# Substitutions in a minibinder against an LRAT domain-containing protein

The target is an LRAT domain-containing protein from Euacanthomorphacea.

Target sequence: MDPKKFDAEPGDLIEIDRWMYQHWAIYIGGEEVVNFAPPNGDIALEHPKGQVKREKIWEVVGNDKFKINNLLDDKYQPRERDIIVKDAVRMVGLELPYHLTFCNCEHFVTYIRYGIPESTQCFLRV

Starting binder: DEIMKLFFKMHRIKVDGLKNGNYKEALKEVAKDLEELAKLLKNPDVKRSAEEIIKFIKENEGAKDQKAVVKKVAKMTFFLVLAYPLNQ

Backbone model:
Amino acid sequence: MDPKKFDAEPGDLIEIDRWMYQHWAIYIGGEEVVNFAPPNGDIALEHPKGQVKREKIWEVVGNDKFKINNLLDDKYQPRERDIIVKDAVRMVGLELPYHLTFCNCEHFVTYIRYGIPESTQCFLRV
Amino acid sequence: DEIMKLFFKMHRIKVDGLKNGNYKEALKEVAKDLEELAKLLKNPDVKRSAEEIIKFIKENEGAKDQKAVVKKVAKMTFFLVLAYPLNQ
Repeated sequence: MDPKKFDAEPGDLIEIDRWMYQHWAIYIGGEEVVNFAPPNGDIALEHPKGQVKREKIWEVVGNDKFKINNLLDDKYQPRERDIIVKDAVRMVGLELPYHLTFCNCEHFVTYIRYGIPESTQCFLRV
Repeated sequence: DEIMKLFFKMHRIKVDGLKNGNYKEALKEVAKDLEELAKLLKNPDVKRSAEEIIKFIKENEGAKDQKAVVKKVAKMTFFLVLAYPLNQ
């Protein structure tokens, strides 16, 4: 995607193609995102912690390929955009458990955009 | 924050269990910590979610692939970690 033709709306999910993994962020408008990752991107620690940060999208993207990818829209109704942005911003500054495969940036963004539905079946969907 | 301490404790137990192959023991300890967590949670929906994870662990004590159970429990507890600060 051409950065100068950026057309994300607040609440959209941004997928960033890093050379060994995908990084995910929530667009909140104003060329800013909220994302969840270990400080300095270090995932090699034995029990890594992630931080929820509000950052400029172009600093997060750098030179990597990226796209808008609302990956579960075909399966679930996204929450309202203002609610997605509000909750993402409310979590800025938190330090949470991080793990590359089961507590990562993707789980964070999918939770914020799609939520945990009221039913027990929805709790188990991911 | 007592609840956050439990979240980090359970995280360490699950990560260590995956490294050491002690899957059943890790699940047993996580279930114990989830029972303590559920007593501390005030929001009834978040509390019920914690209790459902405990039920899932118990229902899967006999599962063939205990490593997969640990991984799924790790995802389920992370949703609880995310739900807690937004539903105080």

All structures and binding effects here are computed predictions, not experimental measurements.

## Binder helix 4

What happens when the starting binder takes K72F and F78L together? K72 grazes target L124, while F78 rests against target F36, C103 and H107.

Predicted affinity falls sharply, and the starting design remains the parent. The mutant cannot be placed reliably on the target. Losing a ring among aromatic neighbours may be costly, but neither substitution is tested alone.

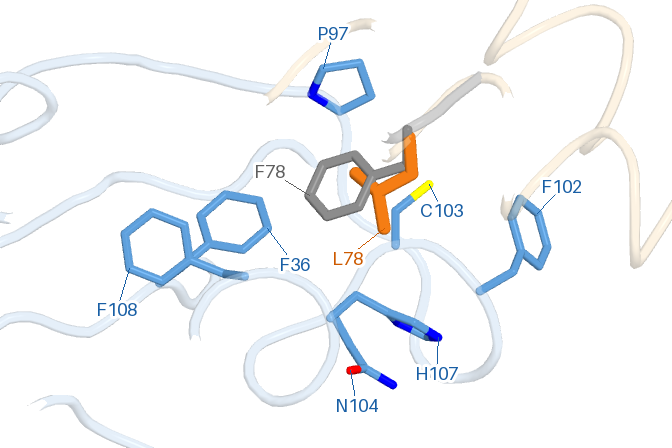
F78L overlaid on the parent's pose near target F36, C103 and H107, with the old side chain gray, the new one orange and target residues blue. In every panel, a dashed line is a polar contact in that particular model; some don't hold up in repeat predictions, and the text doesn't count them.

How does the same parent respond to P85L? Its proline, in helix 4, lies against target L94.

The predicted effect is strongly negative, so P85 stays. No dependable pose emerges, leaving no contacts to explain the result. Leucine is larger and frees the backbone from proline's constraint, and either difference could matter in this parent.

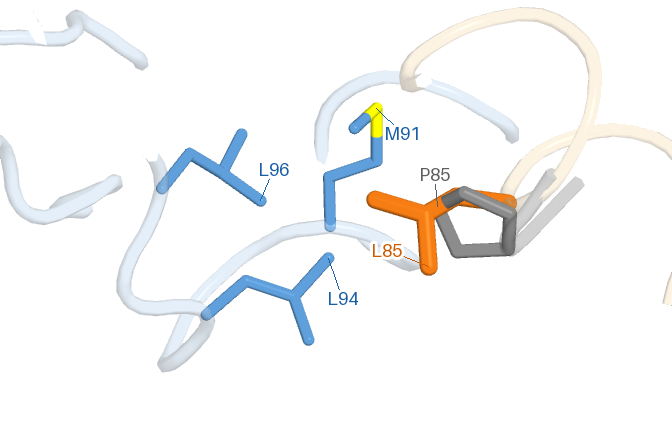
P85L overlaid on the parent's pose beside target M91, L94 and L96.

## Around target P97 and F102

What do F8W and K75E do as a pair? F8, in helix 1, meets target K49, E95, L96 and P97, and K75, in helix 4, leans on target F102.

Predicted binding is stronger, and this mutant becomes the parent. W8 keeps K49, L96 and P97, though not E95, and E75 still meets F102. Tryptophan's broader ring may cover the leucine and proline better, or the charge reversal may suit the site. The credit cannot be divided.

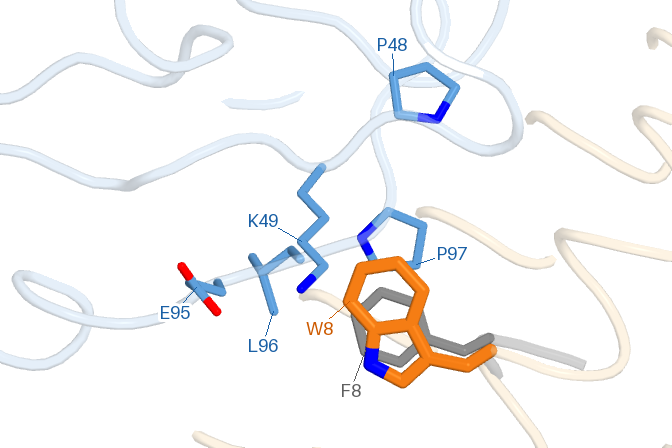
F8W among target P48, K49, E95, L96 and P97.

What follows from E75Y, which puts a ring in place of the glutamate lying on target F102?

The mutant ranks far lower, and E75 is retained. Y75 sits against target H107 and no longer meets F102. Despite the aromatic surroundings, a bulky ring may be unable to lie where the flexible glutamate does.

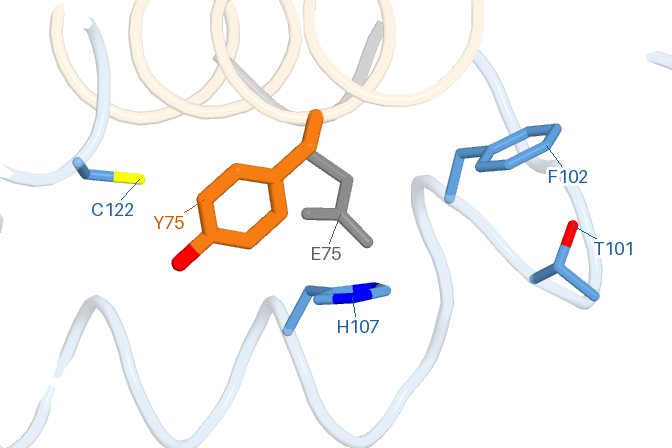
E75Y with target T101, F102, H107 and C122.

How does V81T fare? This helix 4 valine is in contact with target L96.

Predicted affinity falls, so the parent keeps its valine. T81 only brushes target L96 and P97. Threonine has nearly the same shape but trades a methyl for a hydroxyl, which probably suits this nonpolar patch less well.

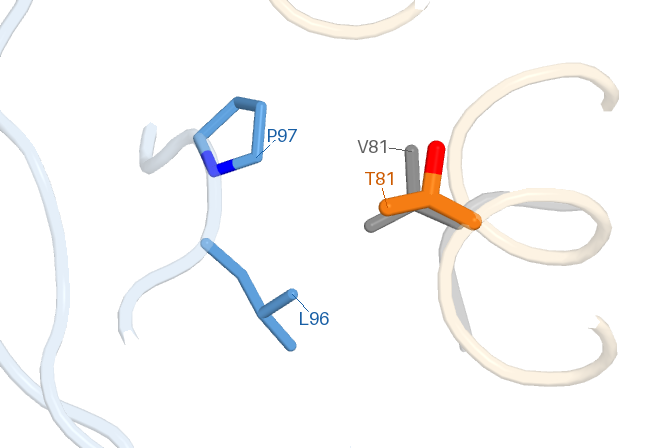
V81T next to target L96 and P97.

## Target Y111 and the loop preceding it

What is the effect of A83L, at a helix 4 alanine that sits against target Y111?

The modelled interface deteriorates greatly, and the substitution is dropped. The mutant has no convincing placement, so the cause is uncertain. A branched, nonpolar side chain may be awkward to accommodate beside the tyrosine.

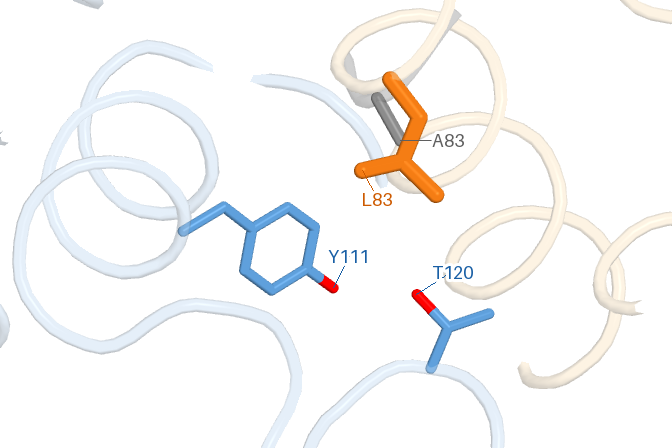
A83L near target Y111 and T120.

What about H11R with N60A? H11, in helix 1, rests on target P97 and hydrogen-bonds to the backbone of target Y98. N60, in helix 3, only skims target V126.

Predicted binding is much weaker, and both original residues stay. No reliable complex is found. H11R is the likelier cause, since a long arginine may not reproduce the compact ring's packing and hydrogen bond, but N60A cannot be excluded.

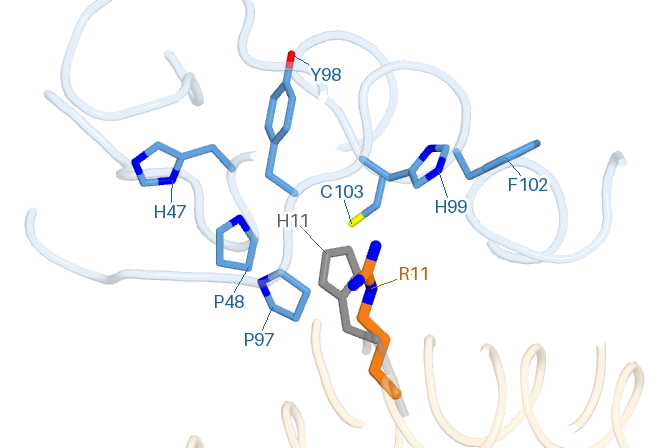
H11R beside target H47, P48, P97, Y98 and F102.

Does K71M make a difference? The helix 4 lysine makes only glancing contact with target F102.

The ranking is essentially unchanged, and the parent keeps K71. M71 does settle against target T101 and F102, as an uncharged, flexible chain readily can. Added contact alone is evidently no guarantee of higher predicted affinity.

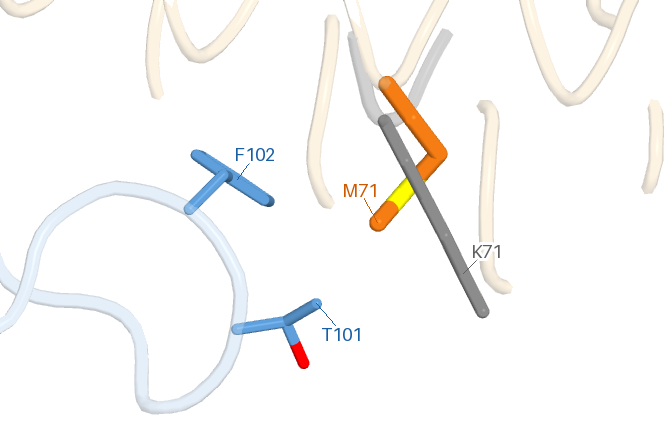
K71M with target T101 and F102.

What results from combining E75W and L82M in helix 4? E75 touches target F102, and L82 nestles against target F108 and Y111.

The predicted effect is strongly negative, so neither is kept. The mutant's position on the target is unresolved. Trouble with a large ring at 75 would agree with E75Y, although methionine may also fit the aromatic pair less snugly than leucine.

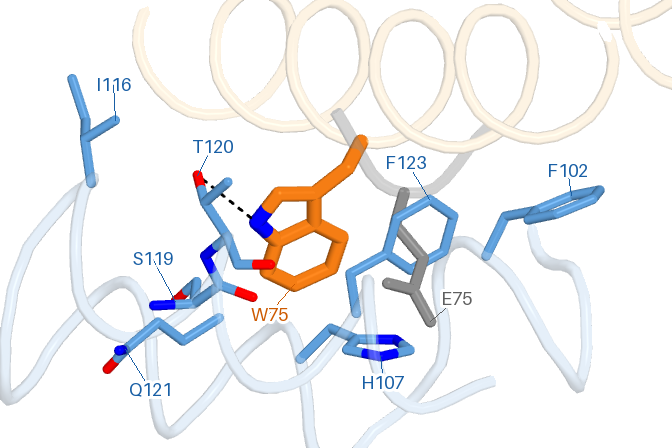
E75W near target F102, H107, I116 and F123.

## Around target C103 and H107

How do F56Y and F78M act together? F56, in helix 3, contacts target L124, while F78 lies against target F36, C103 and H107.

Predicted affinity drops steeply, and the parent stands. Y56 has no persistent target contact. M78 keeps C103 and H107 but exchanges F36 for target F102 and P117. Binder V81 picks up target P97 and binder L82 reaches P117, while binder R12 and V15 leave target H47. This suggests that the binder shifts as a whole, though either substitution could be responsible.

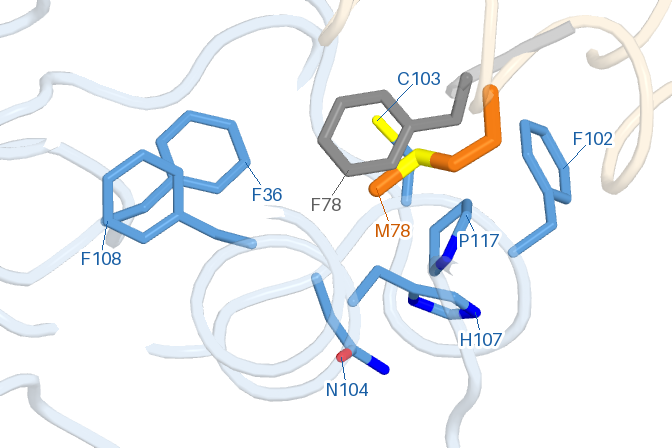
F78M among target F36, F102, C103, H107 and P117.

What happens with D16S and F78I? D16, in helix 1, hydrogen-bonds to target H47 but sits near the like charge of target E46. F78 again starts against target F36, C103 and H107.

This mutant ranks much lower and is set aside. S16 makes no lasting contact, so the hydrogen bond disappears along with the possible repulsion. I78 meets the same residues as M78, and binder R12 and V15 again lose H47, despite added contacts for binder W8, H11 and V81. The repeated pattern suggests that the ring at 78 helps set the binder's position, without clearing D16S.

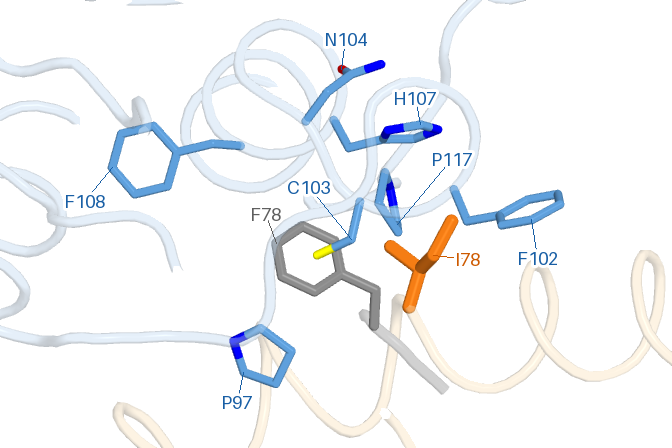
F78I with target F102, C103, H107, F108 and P117.

What does pairing F78L with A83L produce? F78 meets target F36, C103 and H107, and A83 adjoins target Y111.

The modelled interface deteriorates severely, and the parent is unchanged. No trustworthy pose is obtained. Because A83L alone already causes a large predicted loss, this mutant says little about leucine at 78.

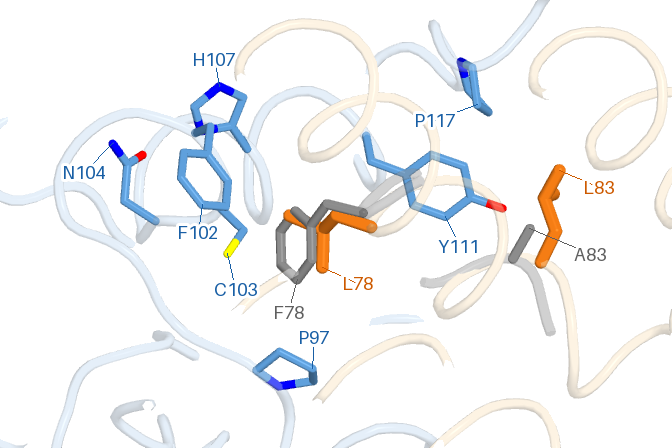
F78L and A83L overlaid on the parent's pose near target F102, C103, H107 and Y111.

How much does E75D matter, shortening the side chain on target F102 while preserving its charge?

Predicted binding is far weaker, so E75 remains. D75 scarcely reaches target F102 and H107. Binder W8 gains target E95 and binder H11 gains a hydrogen bond to the backbone of target P48, without compensating. Negative charge is not sufficient here. Together with the tyrosine and tryptophan mutants, this suggests a need for a slender chain with enough reach, which both glutamate and the original lysine provide.

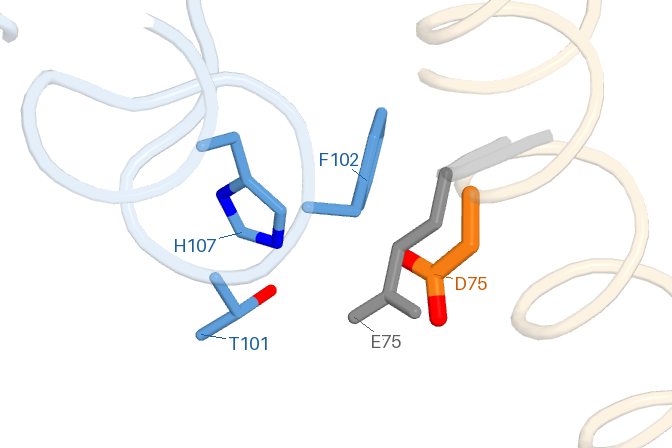
E75D beside target T101, F102 and H107.

## Helices 3 and 4

What comes of E52Y together with V81T? E52, in helix 3, hydrogen-bonds to target S119 and lies against it and F123. V81 contacts target L96.

Predicted affinity falls a long way, and neither is adopted. Y52 holds no stable contact, and T81 just grazes L96. Binder E75 loses target F102, while binder H11 and V15 gain target Y98 and H99, respectively. The loss exceeds that of V81T alone, so E52Y probably adds to it, perhaps by removing the hydrogen bond.

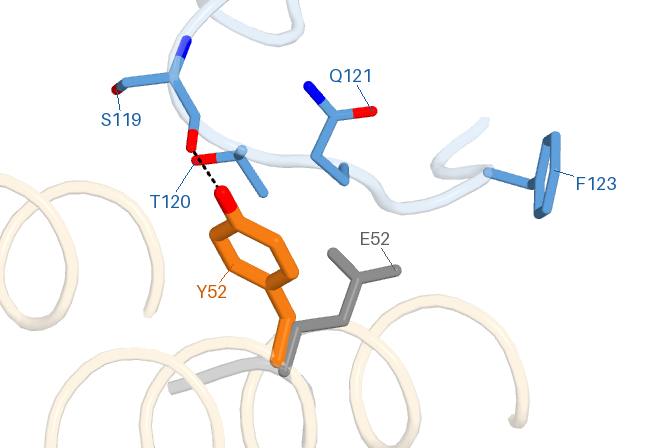
E52Y near target S119, T120, Q121 and F123.

How does the parent respond to A74G and A83E? These helix 4 alanines touch target F102 and Y111, respectively.

The predicted effect is positive, and the double mutant becomes the parent. G74 and E83 touch those partners only lightly, but contacts appear elsewhere: binder K14 with target F102, binder K71 with target T101, and binder L82 with target M91. Removing the methyl at 74 may let the helix reseat, and glutamate, unlike leucine, may turn comfortably toward solvent. Neither substitution's share is known.

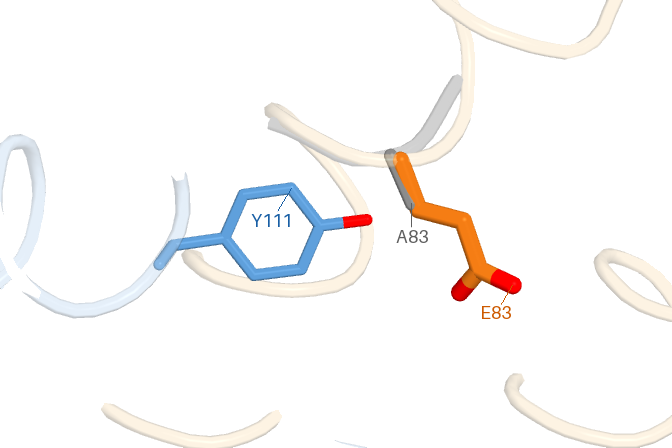
A83E next to target Y111.

What does P85L do in this parent, where the proline still lies against target L94?

Predicted affinity rises, and the substitution is kept. L85 meets target M91 instead, a natural nonpolar partner. Binder H11 gains packing with target Y98, and binder F78 with target L96, while binder K71, V81 and L82 lose target T101, L96 and M91, respectively. The same substitution was strongly unfavorable in the starting design, so the intervening changes presumably create a setting in which leucine fits.

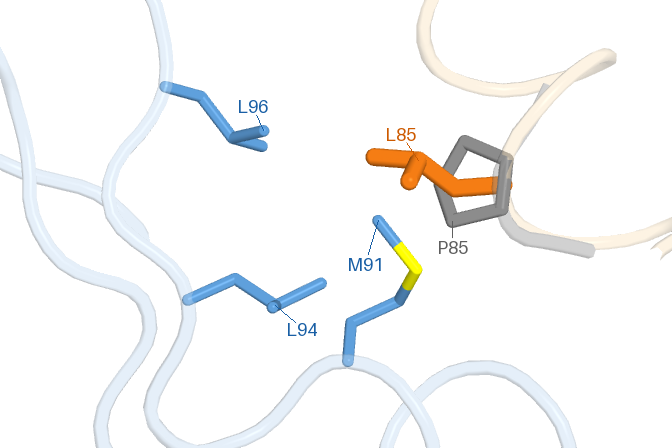
P85L with target M91, L94 and L96.

## What this target wants

That mutant is the best design overall. It carries F8W, A74G, K75E, A83E and P85L, ranks far higher than the start, and has a confidently predicted interface.

Final binder: DEIMKLFWKMHRIKVDGLKNGNYKEALKEVAKDLEELAKLLKNPDVKRSAEEIIKFIKENEGAKDQKAVVKKVGEMTFFLVLEYLLNQ

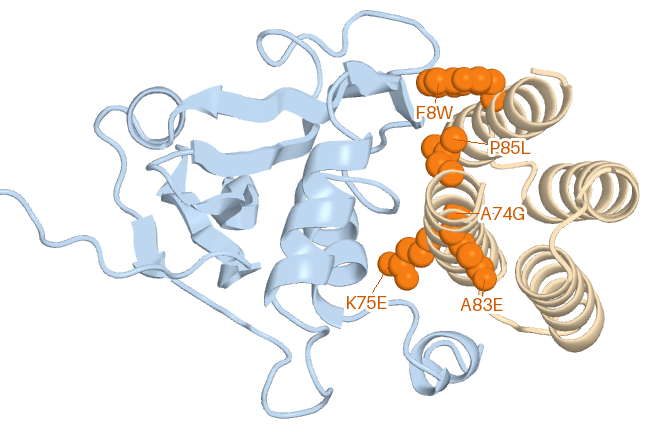
The final complex, with the target pale blue, the binder pale orange and side chains that differ from the start shown as orange spheres.

The predictions favor a largely nonpolar face on binder helix 4. An aromatic F78 meets target F36, L96, C103, H107 and F108, and F79 meets target H107, Y111 and I116. Leucines at 82, 85 and 86 cover target F108, Y111 and M91, with leucine at 85 favored only alongside the other retained substitutions. At 75 the preference is for a long, slender side chain: the final glutamate lies on target F102 and hydrogen-bonds to target H107. Valine is preferred to threonine at 81, and glycine at 74 with glutamate at 83 is favored as a pair.

On helix 1, the favored design has a large ring at 8 over target L96 and P97, and histidine at 11 hydrogen-bonding to the backbone of target P48 and Y98. Binder R12, V15 and D16 engage target H47, while binder K14 and L18 lie against target F102.

The predictions argue against shortening position 75 or giving it a ring, against leucine at 83, and against a hydroxyl at 81. They also discourage replacing F78, H11, L82 or E52, although those substitutions were only tested alongside others.